Designing a minibinder for an archaeal thioredoxin family protein

Target sequence: MKDIKIKVVGPQNPCKRCKATKSVVEEAVHQHFTSAQQEHITITHVDVSAPETIEAYGLLDTPAVVINDTIVSEGEIPKTDYIKRKLLEFHE

Starting minibinder: SSGKSMKDVKEAFKDIFKEMSKEELDKFKNMDPEELKKIKDKMKKIVPDFDPEFIDKLVDNVAVVVKKILDAQ

Predicted complex (target, then binder):
Amino acid sequence: MKDIKIKVVGPQNPCKRCKATKSVVEEAVHQHFTSAQQEHITITHVDVSAPETIEAYGLLDTPAVVINDTIVSEGEIPKTDYIKRKLLEFHE
Amino acid sequence: SSGKSMKDVKEAFKDIFKEMSKEELDKFKNMDPEELKKIKDKMKKIVPDFDPEFIDKLVDNVAVVVKKILDAQ
């Protein structure tokens, strides 16, 4: 399985919406992937205002979800089912 | 956040940059402290519900990224 890097983008001190978004992403990963597959998946919180974030993605509307440098959601808490479908696109 | 979004911040940036003179843009690209302060003050007036420390950090870091891009050319 290829590595999947998931970034949940928001303020350095994450708000409730950013924490909820991270939980949605975690749930999608745990529900759909085996323990062995999850060893290839990382989920991190990333500061929207950090220079490296701005350089890579510009100013994102938060909360945002980035999977392998593709912005899949911004400005809303995504649905777990939507994240599952997006992860399948990167899995293959 | 409590219903405030980075979309408002992005639009505020666009509005400020649209009105800047060539001299002011050159100062921003070179991270001039007085020009950065003016932009921060304008941003805080346009999006007053955002944490002012967040706005200060964001303006500084946008300037850092812009300078980095220009220095790499």
């Amino acid at each position: 399985m290829k590595d999947i890097k998931i970034k949940v983008v928001g303020p350095q001190n994450p708000c409730k919406r950013c924490k909820a978004t991270k939980s949605v992403v975690e749930e999608a990963v745990h529900q759909h992937f085996t323990s062995a597959q999850q060893e290839h998946i990382t989920i991190t919180h990333v500061d929207v205002s950090a220079p490296e974030t701005i350089e890579a993605y510009g100013l994102l509307d938060t909360p945002a979800v980035v999977i392998n440098d593709t912005i899949v959601s911004e400005g809303e808490i995504p649905k777990t089912d939507y994240i599952k479908r997006k992860l399948l696109e990167f899995h293959e | 956040s409590s219903g405030k979004s980075m979309k408002d911040v992005k639009e505020a940036f666009k509005d400020i940059f649209k009105e800047m003179s060539k001299e002011e843009l050159d100062k921003f690209k070179n991270m001039d402290p007085e020009e950065l302060k003016k932009i921060k003050d304008k941003m805080k007036k346009i999006v007053p519900d955002f944490d002012p420390e967040f706005i200060d950090k964001l303006v500084d870091n946008v300037a850092v990224v812009v300078k980095k891009i220009l220095d790499a050319q």

All structures and binding outcomes here are computational predictions, not assay results.

Design 1. The edits are M6R and N61L, and the predicted verdict is strongly destabilizing for binding. In the parent sequence, M6 in helix 1 rests on target L59 and D61, while N61 in helix 4 touches target P51 and hydrogen-bonds to the backbone of target S49. Leucine's side chain cannot make that bond, but the variant has no reliable pose to show which edit is responsible.

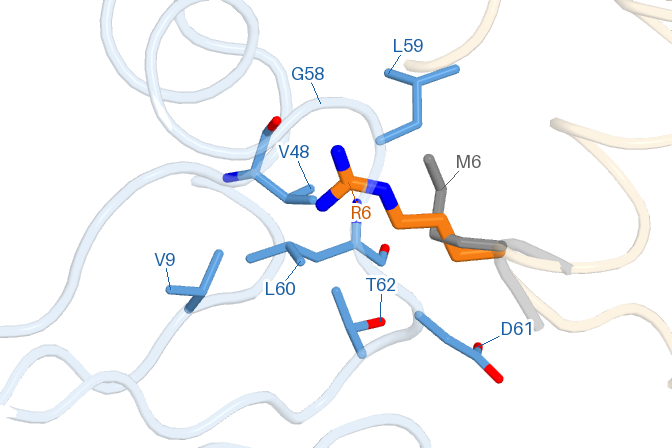
M6R laid onto the earlier pose near target L59 and D61, with the old side chain gray, the new one orange and target residues blue. Here and below, any dashes link polar atoms that lie close in one sampled model; only those that persist from model to model count as bonds in the text.

Design 2. With F13D and N61Y in place, predicted engagement is far worse than for the parent sequence. F13 in helix 1 lies against target L59, a greasy contact ill suited to aspartate, and tyrosine is much bulkier than N61. Either edit could explain why no convincing complex emerges.

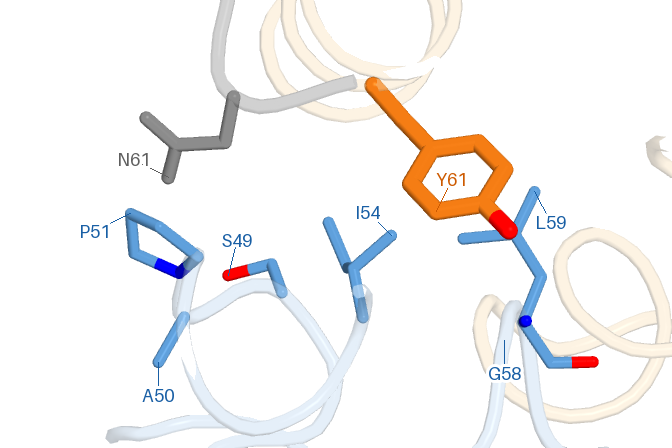
N61Y laid onto the earlier pose beside target S49 and P51.

Design 3. Modelling suggests that F54M enhances recognition of the target. This helix 4 position trades the phenyl ring's contacts with target V48 and S49 for packing against target P11. A flexible, unbranched methionine may settle against the proline more easily. F54M joins the parent sequence.

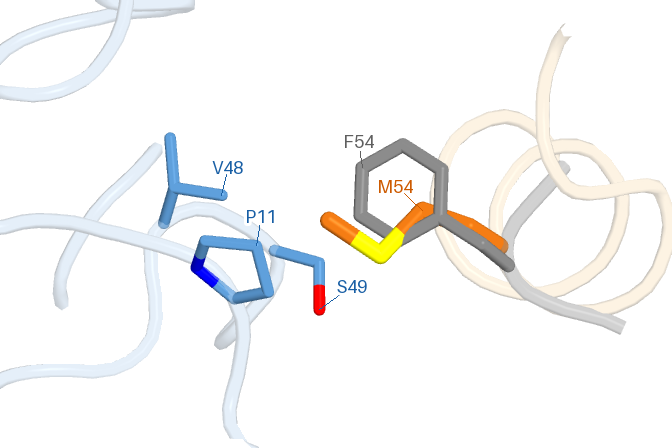
F54M among target P11, V48 and S49.

Design 4. N61Y alone sends predicted binding sharply down from the parent sequence. The model cannot place the binder with confidence. The large ring probably does not fit where asparagine reaches the backbone of target S49.

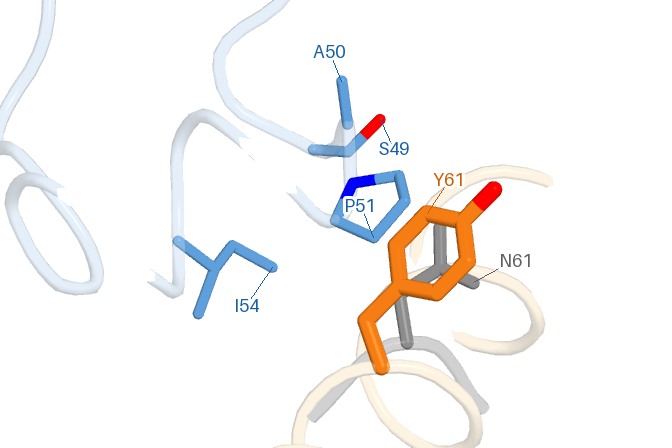
N61Y beside target S49, A50 and P51.

Design 5. Set against the parent sequence, the V65E and K68R variant is predicted to bind far more weakly. In helix 4, R68 keeps lysine's salt bridge to target E55. E65 still touches target I54 and E55 but loses valine's contact with P51, and putting one acid beside another is a likely cost. Binder K57 also loses its hydrogen bond to target Q12, and binder V62 leaves target I54.

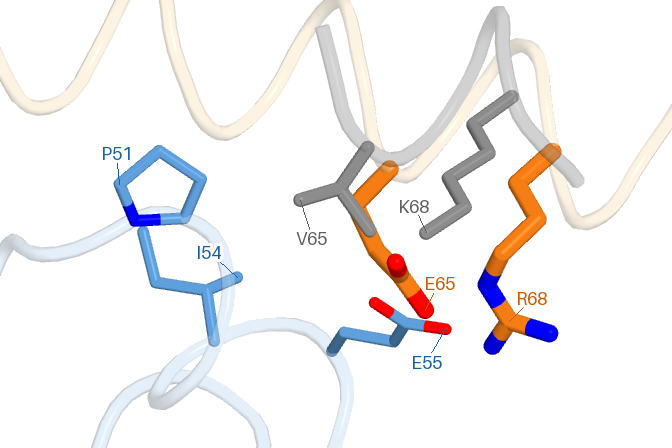
V65E and K68R facing target P51, I54 and E55.

Design 6. The sequence containing F17I and K57N is expected to hold the target much more loosely. Binder position 17, in helix 1, has no lasting target contact either way. K57 in helix 4 forms a salt bridge with target D47 and a hydrogen bond with Q12, whereas the shorter, neutral asparagine only grazes S49. Binder F13 also leaves target L59, and binder L58 moves from target S49 to L59. Losing the lysine is a plausible cause, though F17I could disturb the binder's own packing.

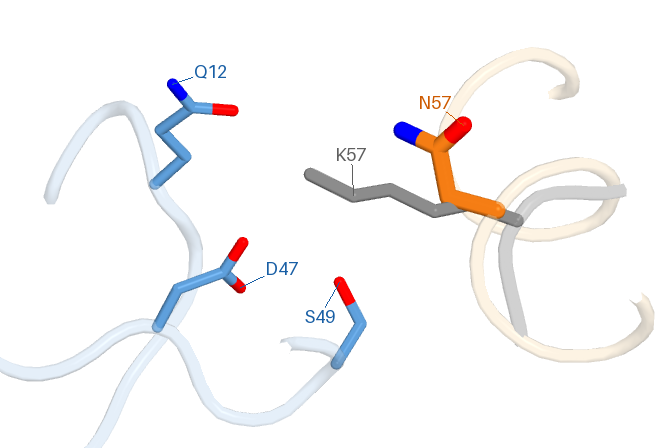
K57N near target Q12, D47 and S49.

Design 7. For N61R with K68D, the computed verdict is heavily destabilizing for binding. No dependable pose results. Arginine is probably too long to copy N61's bond to target S49, and aspartate puts a negative charge where K68 pairs with target E55.

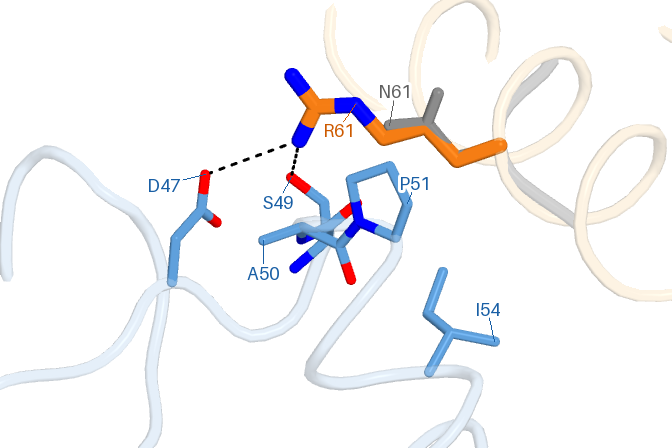
N61R near target D47, S49 and P51.

Design 8. With V65L and K68R in place, the target is predicted to be engaged far less well. Both edits keep the original chemistry, yet the binder's placement becomes uncertain. Leucine may be too big for valine's spot against target P51, I54 and E55, but K68R, shared with design 5, could also contribute.

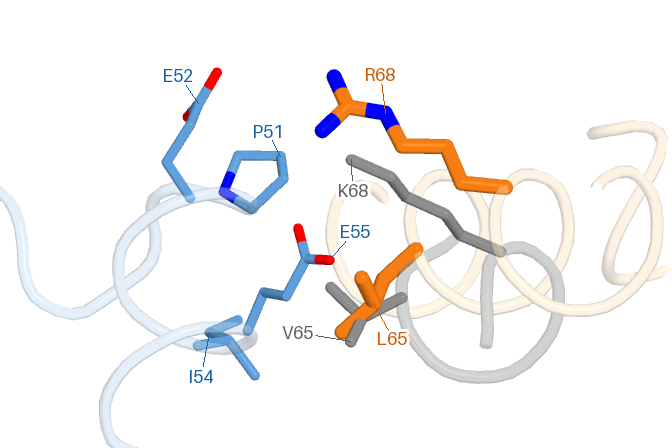
V65L and K68R beside target P51, I54 and E55.

Design 9. The model suggests that M6H with V65M greatly hinders recognition. In the current parent sequence, M6 lies against target L59 and T62. Histidine is more polar and less pliable, while methionine at 65 is longer than valine. Without a trustworthy pose, their effects remain unresolved.

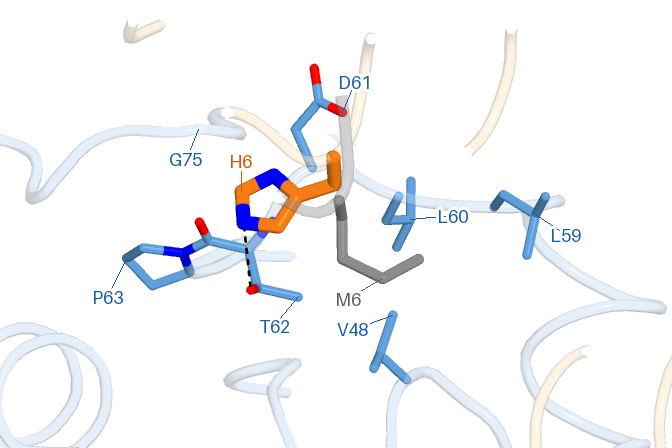
M6H near target L59, D61 and T62.

Design 10. K7R and K57L on the binder bring predicted binding down. K7 in helix 1 touches target D61 and makes a backbone hydrogen bond with it, while R7 hardly reaches it. L57 keeps contact with target S49 but cannot bond to Q12 or D47. The binder shifts: its M6 leaves target T62 for L60 and D61, its M54 gains target V48, and its V62 loses target I54 and L59. The new contacts apparently fail to offset the losses.

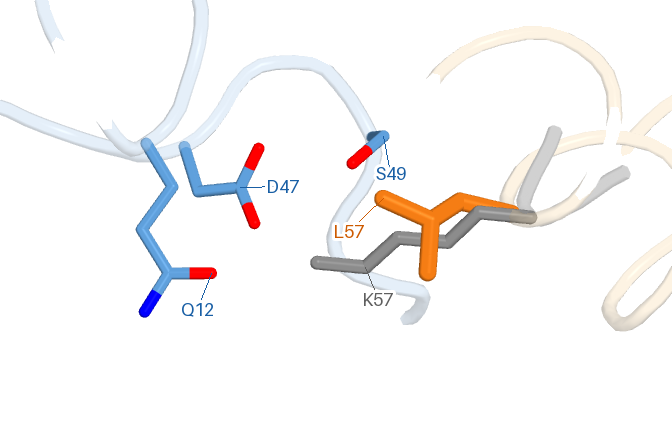
K57L near target Q12, D47 and S49.

Design 11. Compared with the parent sequence, the M54I variant is predicted to bind more weakly. Isoleucine only brushes target P11, and binder K57 loses its hydrogen bond to target Q12. Branching close to the backbone may deny it methionine's reach.

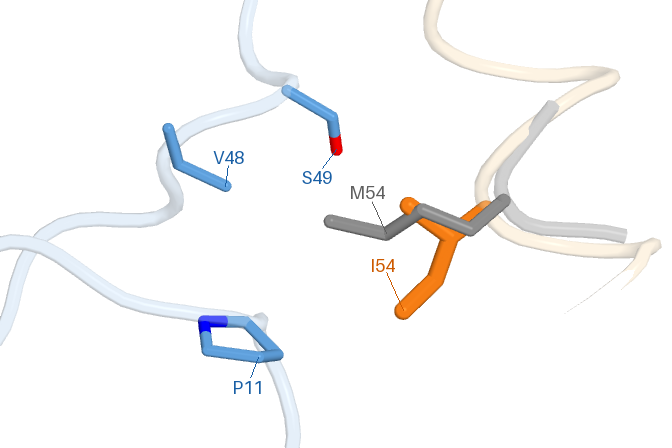
M54I beside target P11, V48 and S49.

Design 12. The sequence containing N61D is modelled as gripping the target far more loosely. It yields no credible pose, although aspartate is nearly asparagine's size. It adds a charge and lacks the amide NH2, which suggests that this position needs to donate a hydrogen bond to the backbone of target S49.

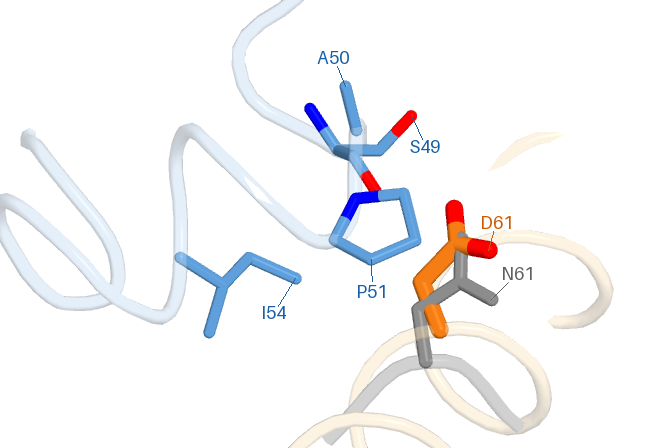
N61D beside target S49, A50 and P51.

Design 13. The edit is V62Q, and the prediction is strongly destabilizing for binding. V62 in helix 4 nestles against target I54 and L59, while glutamine scarcely meets either. A longer, polar side chain seems a poor match for this hydrophobic patch.

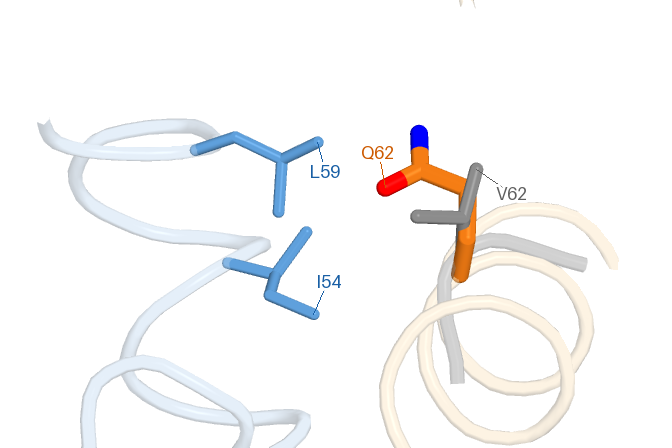
V62Q facing target I54 and L59.

Design 14. With S5R and D60N in place, predicted engagement is better than for the parent sequence. S5, in the loop before helix 1, has no persistent target contact, but R5 forms a salt bridge with target D61 and a hydrogen bond to the backbone of target G75. Binder position 60, in helix 4, makes no stable contact before or after. Binder M6 gives up target T62, and binder K10 loses its hydrogen bond to the backbone of target L59. Arginine's new bonds offer a likely explanation, but neither edit is tested alone. Both enter the parent sequence.

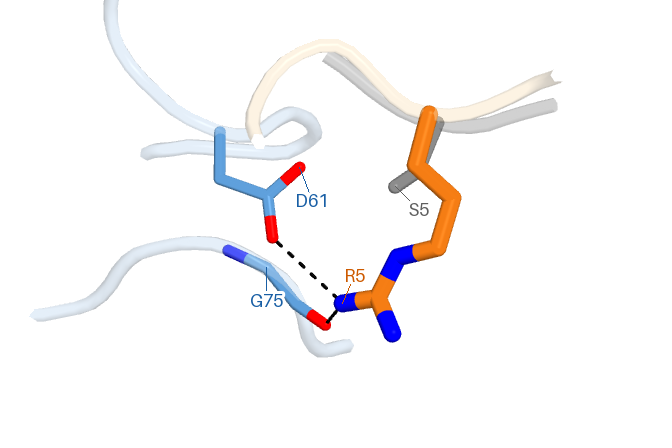
S5R near target D61 and G75.

Design 15. Our model suggests that V65N severely hinders recognition. Asparagine keeps contact with target E55 but loses P51 and I54, and binder K57 loses a hydrogen bond to target S49. Binder M6 regains target D61 and T62, and binder K10 recovers its bond to target L59, but these apparently cannot replace valine's nonpolar packing.

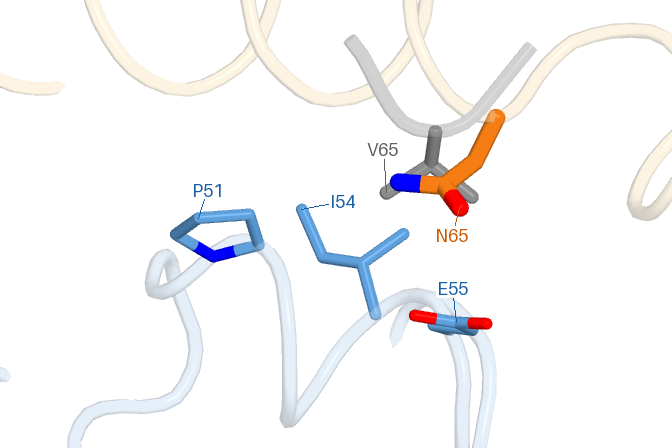
V65N facing target P51, I54 and E55.

Design 16. K7Y and N61Y on the binder drive predicted binding far down. The edits replace residues that hydrogen-bond with target D61 and S49, respectively, and no reliable pose is found. N61Y alone is similarly damaging in design 4, so this says little about K7Y.

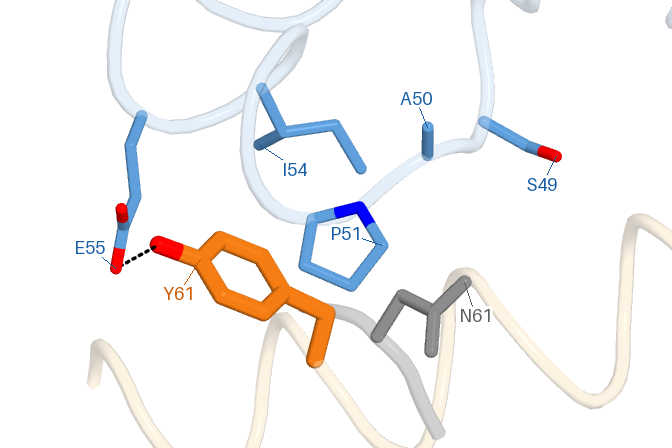
N61Y near target S49, P51 and I54.

The best overall is design 14, which carries S5R, F54M and D60N. It has a confidently modelled interface and is predicted to bind far better than the starting design.

Final minibinder: SSGKRMKDVKEAFKDIFKEMSKEELDKFKNMDPEELKKIKDKMKKIVPDFDPEMIDKLVNNVAVVVKKILDAQ

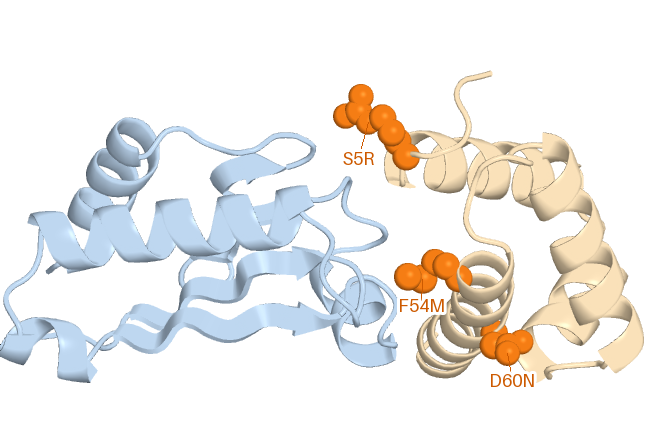
The whole final complex, with the target pale blue, the binder pale orange and side chains that differ from the start shown as orange spheres.

The predictions favor a closely fitted helix 4. Binder position 61 needs a compact, neutral hydrogen-bond donor for the backbone of target S49, and asparagine is preferred to both tyrosine and aspartate. Positions 62 and 65 suit small hydrophobic side chains, with valines covering target P51, I54 and L59. At 54, flexible methionine against target P11 is favored over phenylalanine or isoleucine.

Around that core, the favored design sets positive charges against the target's acids: binder K57 with D47, K68 with E55, and R5 with D61, which binder K7 also touches. Binder M6, K10 and F13 cover target L59. These preferences are less certain, since the positions are changed only in pairs or, for K10, not at all. The predictions advise against bulk or charge at binder position 61, polar side chains at 62 and 65, and, more tentatively, enlarging V65 or removing the positive charges at 57 and 68.